A nanobody against a VOC domain protein from Chloroflexota

The surface this nanobody covers is made of two helices and nearby loops on a VOC domain-containing protein from Chloroflexota. One helix offers acidic side chains and a tyrosine, while the loops present isoleucines, valines and exposed backbone.

The target sequence, possibly one domain of the protein: MTDTAGLPRSAGAPEQLRRTVPLLQVNSISETLAYYVDALGFSVDFCWPSEGPAKWAMVSRAQVSFMFTIDLGTSSSRFIAEKGNGVVLYVMIDDVKALYSELVGRGAIIVQDVHEFGGREQFSVADVNGYVIAFSQEFR

The starting nanobody: QVQLQESGGGLVQPGGSLRLSCAASGSIGIIKAMGWYRQPPGKQREWVATITDGGTTNYADSVKGRFAISRDNAKNTVYLQMNDLKPEDTAVYYCNALLNSKVSWGQGTQVTVSS

A model of the two together, with the target as the first chain:
Amino acid sequence: MTDTAGLPRSAGAPEQLRRTVPLLQVNSISETLAYYVDALGFSVDFCWPSEGPAKWAMVSRAQVSFMFTIDLGTSSSRFIAEKGNGVVLYVMIDDVKALYSELVGRGAIIVQDVHEFGGREQFSVADVNGYVIAFSQEFR
Amino acid sequence: QVQLQESGGGLVQPGGSLRLSCAASGSIGIIKAMGWYRQPPGKQREWVATITDGGTTNYADSVKGRFAISRDNAKNTVYLQMNDLKPEDTAVYYCNALLNSKVSWGQGTQVTVSS
């Protein structure tokens, strides 16, 4: 067996990378969770701490996950003026128009209509914090 | 519990204008976002425009340059100014609002663009 560069693969060293999960700083964990559940159809997987206001949480839908951490902002001059500046989160999906219709029905905050980009359909939503998520047709 | 009421729909000729209003009442907190959606005859609901509490607006491509969303925070009311209306704009128009971590919907108002 060889990799794409023609080099032998190491025996007993299988691929270890599985996925990436964004950790998003948010102003309110509870508001963020409500939006991801109600407007985007995610499920809450974990919250921490288990009692009192959450400081960290994780949501998923199928193979897609997001984590959130509280951003207090009041004690840090590094507070982000615009969430996710310089980053757009791409979620690869199979049927762009079907998901668009579902998320519209849920009342998601659409920020880009369905359009072609790079030969693929996509659309974009914002969450309640201003993070932008593009839903784009899976690579073939 | 928030209630949303749309108004301002009606029959209009192509090229005409209408202004829709959506007033929020009931338990009032901070409304993070309000939006307009529409359901054309025989089609699924589609997005039209969104305005956030920070004043950022976004529009569907089919209405850019013809429609303008605005918000009066003192009245907890969102407006949709619709200009240069076309037959394909015929739909039931719904507003929604994100308040208290929940999305609430209005009952809808009919807009008919016909000669």
């Amino acid at each position: 067996m060889t990799d794409t560069a023609g080099l032998p693969r190491s025996a007993g060293a299988p691929e270890q990378l599985r996925r990436t999960v964004p950790l998003l700083q948010v102003n309110s964990i509870s508001e963020t969770l409500a939006y991801y559940v109600d407007a985007l159809g995610f499920s809450v997987d974990f919250c921490w701490p288990s009692e009192g206001p959450a400081k960290w949480a994780m949501v998923s839908r199928a193979q897609v996950s997001f984590m959130f951490t509280i951003d207090l902002g009041t004690s840090s001059s590094r507070f982000i003026a615009e969430k996710g500046n310089g980053v757009v989160l791409y979620v690869m999906i199979d049927d762009v128009k079907a998901l668009y219709s579902e998320l519209v029905g849920r009342g998601a905050i659409i920020v880009q209509d369905v359009h072609e980009f790079g030969g693929r359909e996509q659309f974009s939503v914002a969450d309640v914090n201003g993070y932008v998520i593009a839903f784009s047709q899976e690579f073939r | 519990q928030v209630q949303l009421q749309e108004s301002g729909g009606g029959l209009v000729q192509p090229g005409g204008s209408l202004r829709l209003s959506c007033a929020a009442s009931g338990s009032i907190g901070i409304i993070k976002a309000m939006g307009w959606y529409r359901q054309p005859p025989g089609k699924q609901r589609e997005w039209v425009a969104t305005i956030t509490d920070g004043g950022t607006t976004n529009y569907a491509d089919s209405v850019k340059g013809r429609f303008a969303i605005s918000r009066d925070n003192a009245k907890n009311t969102v407006y949709l100014q619709m200009n240069d209306l076309k037959p394909e704009d015929t739909a039931v128009y719904y507003c929604n609002a994100l308040l208290n971590s929940k999305v609430s919907w209005g009952q809808g108002t009919q807009v008919t663009v016909s000669s």

Residues are numbered sequentially along each chain, without an antibody numbering scheme. Every structure here, and every gain, loss or tie, comes from computation rather than measurement. Each trial modifies the template, the best design so far.

The first trial is S101V in CDR3, where the binder's serine rests against target Glu31. Predicted affinity is lower. Valine keeps that contact and reaches Ala34 too, so the added contact is no help; a branched side chain may sit awkwardly against this helix.

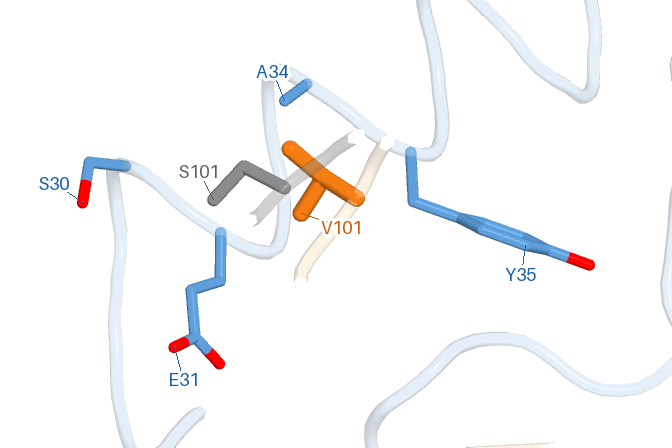
S101V beside target Glu31, Ala34 and Tyr35, with the old side chain gray, the new one orange and target residues blue. The close-ups each come from a single predicted structure, whose polar contacts are dashed; a bond that most other predictions lack is treated as absent in the text.

N100R replaces a CDR3 asparagine that has no steady contact with the target. The substitution is expected to enhance affinity and enters the template. Arginine forms a salt bridge with target Glu31, and the backbone of binder Trp47 gains a hydrogen bond to target Tyr100. Charge pairing may contribute, but so may shifts elsewhere in the interface.

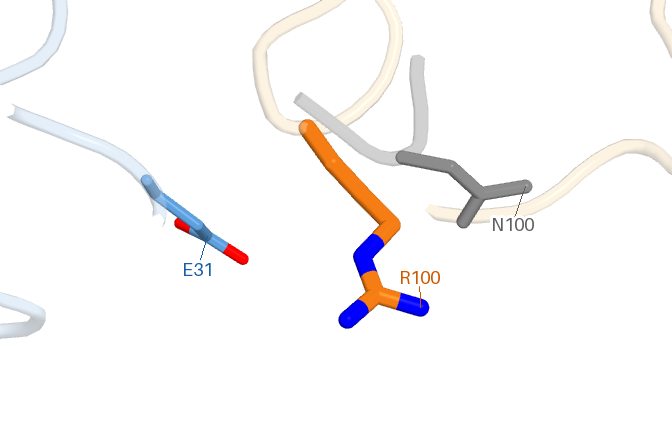
N100R with target Glu31.

N96T alters a CDR3 asparagine that only grazes target Gly107. The variant falls far behind in the prediction and has no reliable binding pose. So light a contact cannot explain this; the asparagine may help shape the loop.

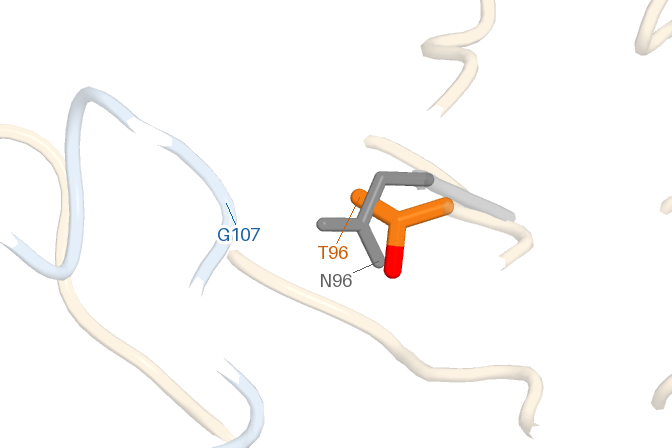
N96T with target Gly107.

R100L removes the binder arginine paired with target Glu31. Predicted affinity is much lower. Leucine hardly reaches the glutamate, and the hydrogen bond from binder Trp47 to target Tyr100 disappears. A bulky nonpolar group plausibly suits this acidic spot poorly.

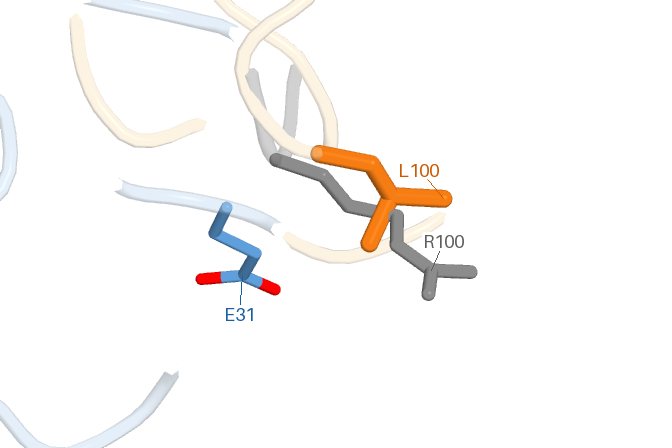
R100L with target Glu31.

In CDR2, N58R changes an asparagine lying against target Val111. The result is a far poorer predicted binder. Arginine only brushes the valine, and hydrogen bonds from binder Thr50 to target Ile110 and from binder Asp61 to target Asp113 are lost. The long side chain may unseat this stretch of the interface.

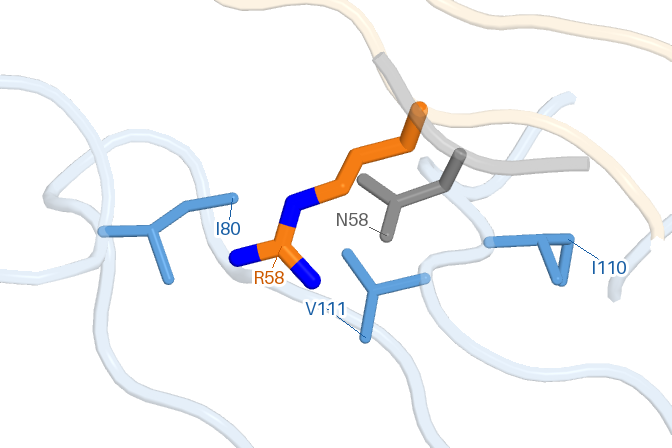
N58R with target Ile80, Ile110 and Val111.

The next trial combines A33I in CDR1 with S101E and V103Q in CDR3. The original residues touch target Ile109, the Glu31 and Ala34 pair, and Gly107, respectively. Together they are predicted to destabilize the complex severely, and no dependable pose emerges. Placing glutamate near target Glu31 could cause repulsion, but no single substitution can be blamed.

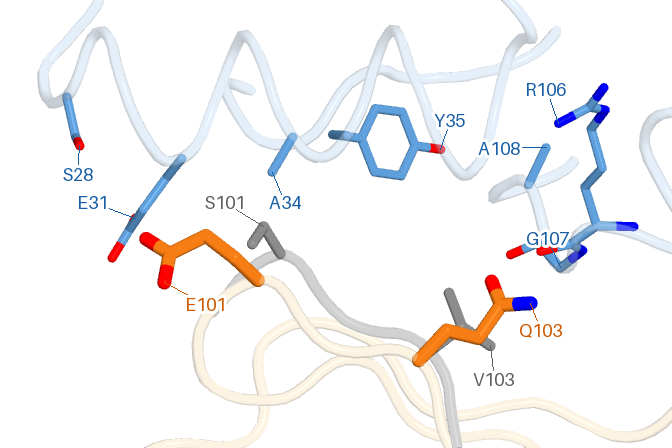
S101E and V103Q laid onto the template's pose, near target Glu31, Ala34, Tyr35 and Gly107.

T50E replaces a CDR2 threonine that hydrogen-bonds to the backbone of target Ile110. This is expected to reduce affinity sharply, and the binder's placement becomes uncertain. Glutamate is longer, cannot normally donate a hydrogen bond, and would probably bury its charge against a hydrophobic loop.

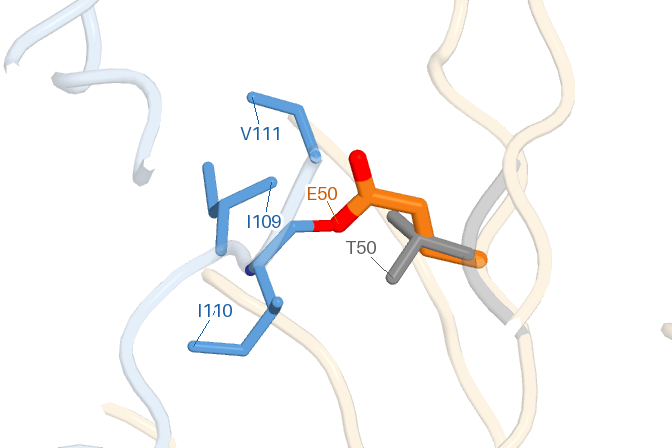
T50E laid onto the template's pose, near target Ile109, Ile110 and Val111.

N58D returns to the binder asparagine on target Val111. It comes out far behind in the prediction, without a trustworthy pose. Aspartate is almost the same size as asparagine, which points to charge or lost hydrogen bonding, and target Asp113 is nearby. With both charges faring badly, the position seems to prefer a neutral residue.

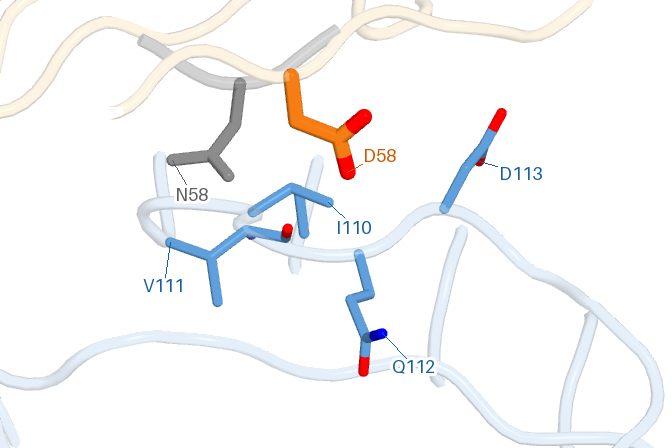
N58D with target Ile110, Val111, Gln112 and Asp113.

K32F swaps out a CDR1 lysine that forms a salt bridge with target Glu31 and leans on Val128. Predicted affinity drops steeply, and no convincing pose remains. A rigid aromatic ring may be hard to accommodate where a flexible, charged chain fits.

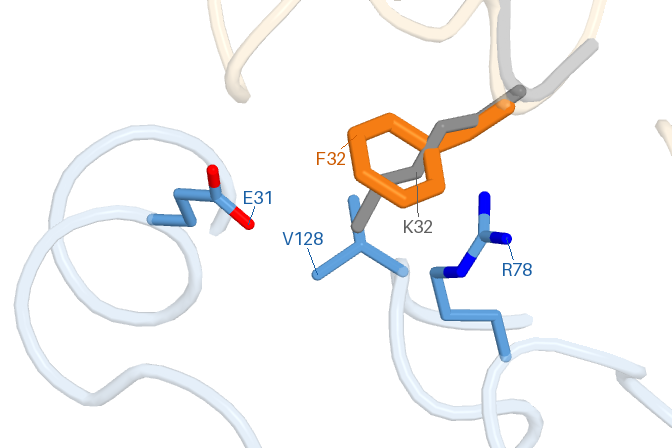
K32F with target Glu31, Arg78 and Val128.

V103I adds one carbon to a CDR3 valine resting on target Gly107. The variant is a better predicted binder and becomes the template. Isoleucine retains that contact and extends to target Ala39, probably filling a little spare room with nonpolar surface.

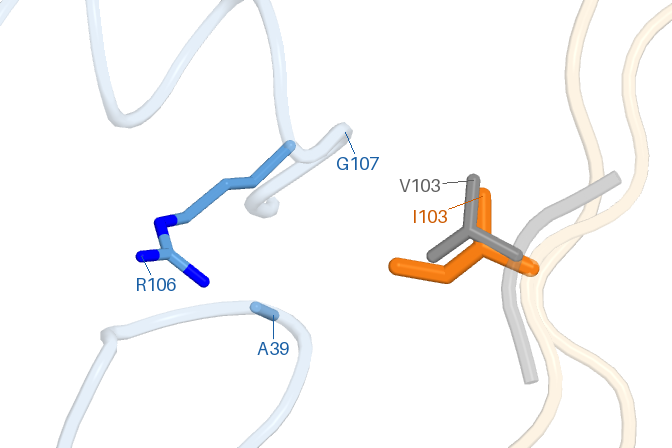
V103I with target Ala39, Arg106 and Gly107.

L98F enlarges a CDR3 leucine nestled among target Tyr35, Ile109 and Val128. It is expected to reduce affinity. Phenylalanine trades Ile109 for Glu31, while binder Arg100 and Ser101 stop packing against Glu31 and Lys32 leaves Val128. The ring seems to crowd its neighbors.

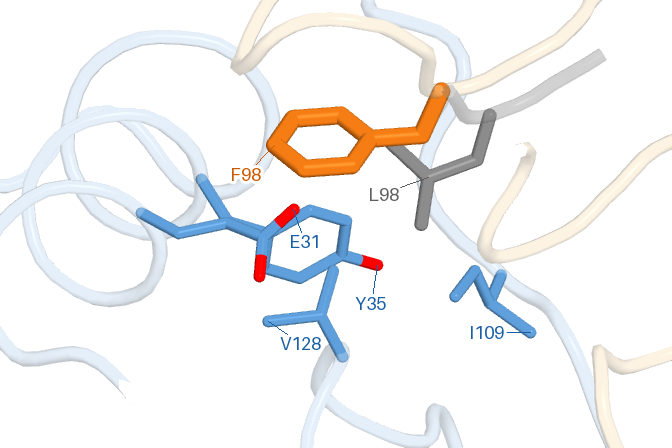
L98F with target Glu31, Tyr35, Ile109 and Val128.

N96A trims the binder asparagine that skims target Gly107. Predicted affinity is far lower. Alanine makes no lasting contact, and binder Lys32 loses its salt bridge to target Glu31. Since threonine also fares badly, a structural role for the asparagine looks plausible, though the contacts do not establish one.

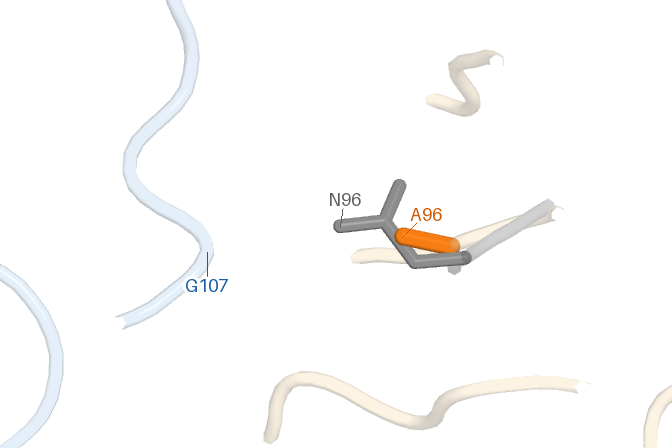
N96A with target Gly107.

A33I, T50D and S101P are then tried together, at binder residues that touch target Ile109, hydrogen-bond to the Ile110 backbone and rest on Glu31, respectively. The combination is a much poorer predicted binder, with no settled pose. Added bulk, a buried charge and a stiffened loop are all possible causes that this trial cannot separate.

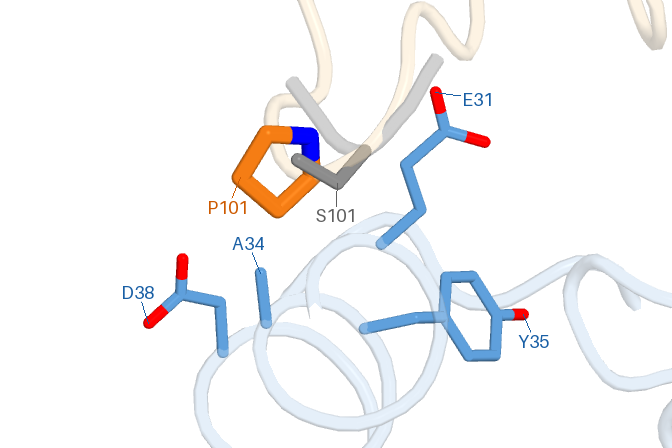
S101P laid onto the template's pose, near target Glu31, Ala34, Tyr35 and Asp38.

R100G strips away the binder side chain that pairs with target Glu31. Predicted affinity is about unchanged, and the template keeps arginine. Glycine makes only glancing contact with target Glu31 and Val128. The salt bridge thus appears dispensable: glycine's flexibility may compensate, and leucine's penalty probably reflects more than lost charge.

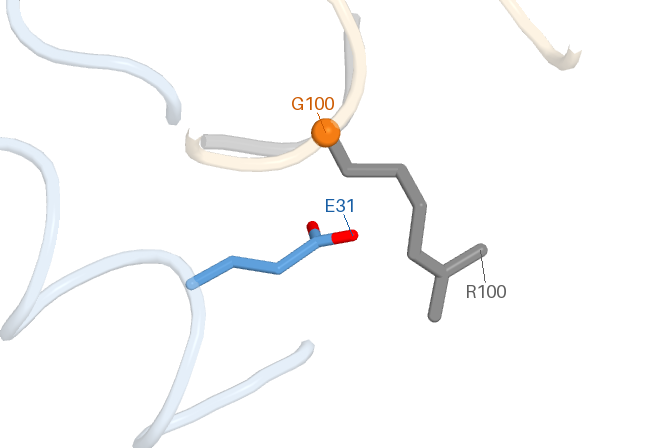
R100G with target Glu31.

S101G shortens the binder serine lying against target Glu31. The substitution is predicted to stabilize the complex and is carried forward. Glycine makes a backbone-to-backbone hydrogen bond with target Tyr35, although binder Lys32 loses its contacts with Glu31 and Val128. Having no side chain likely lets the loop approach the helix, consistent with valine's poorer showing.

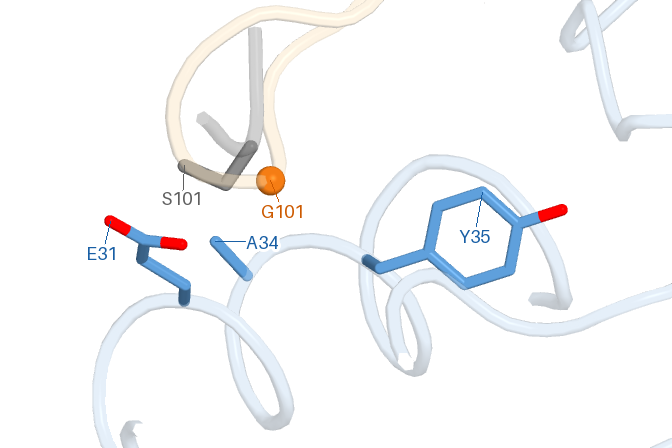
S101G with target Glu31, Ala34 and Tyr35.

Another trial joins I28S, T50N and K102R. Binder Ile28 in CDR1 has no steady target contact, Thr50 now only brushes target Ile109 and Ile110, and Lys102 in CDR3 lies on Ala34 and forms a salt bridge with Asp38. The trio comes out ahead in the prediction and is kept. Ser28 stays clear of the target, Asn50 hydrogen-bonds to the Ile110 backbone, and Arg102 preserves lysine's contacts. Binder Tyr37 also gains contact with target Gly107. The restored hydrogen bond may help, but the credit belongs to the group.

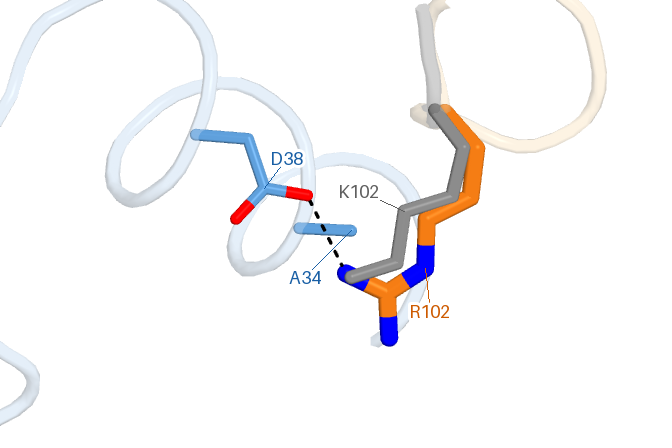
K102R with target Ala34 and Asp38.

That template is the best design overall. It carries I28S, T50N, N100R, S101G, K102R and V103I, has a confidently modelled interface, and is a far better predicted binder than the starting nanobody.

The final sequence: QVQLQESGGGLVQPGGSLRLSCAASGSSGIIKAMGWYRQPPGKQREWVANITDGGTTNYADSVKGRFAISRDNAKNTVYLQMNDLKPEDTAVYYCNALLRGRISWGQGTQVTVSS

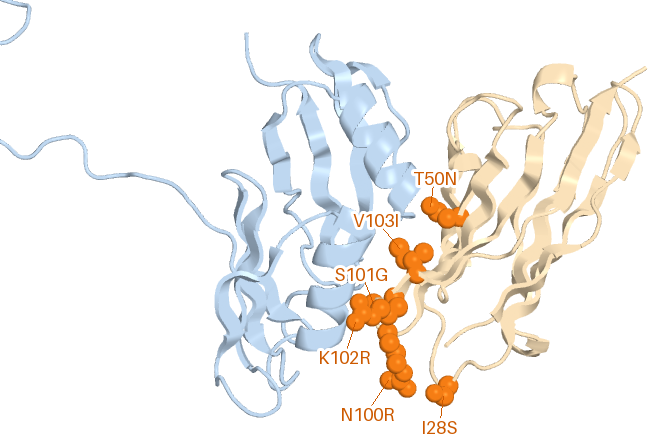
The whole final complex, with the target pale blue, the binder pale orange and side chains that differ from the start as orange spheres.

Along the target's acidic helix, the predictions favor a closely fitted CDR3: leucine at binder position 98 against Tyr35, Ile109 and Val128, glycine at 101 to meet the Tyr35 backbone, and isoleucine at 103 against Ala39 and Gly107. Position 102 pairs a positive charge with target Asp38, while position 100 accepts arginine or glycine.

Along the target's hydrophobic loop, they favor small, neutral residues in CDR2, with a hydrogen-bonding side chain at binder position 50 facing the Ile110 backbone and asparagine at 58 against Val111. Binder Ala33 touches target Ile109, and framework residues Tyr37, Arg45, Trp47, Asp61 and Trp105 complete the interface from target Val104 to Asp113, though none of these is tested alone.

The predictions argue against glutamate at binder position 50, either charge at 58, phenylalanine at 32 or 98, leucine at 100 and valine at 101. They also favor keeping binder Asn96, however little of the target it touches.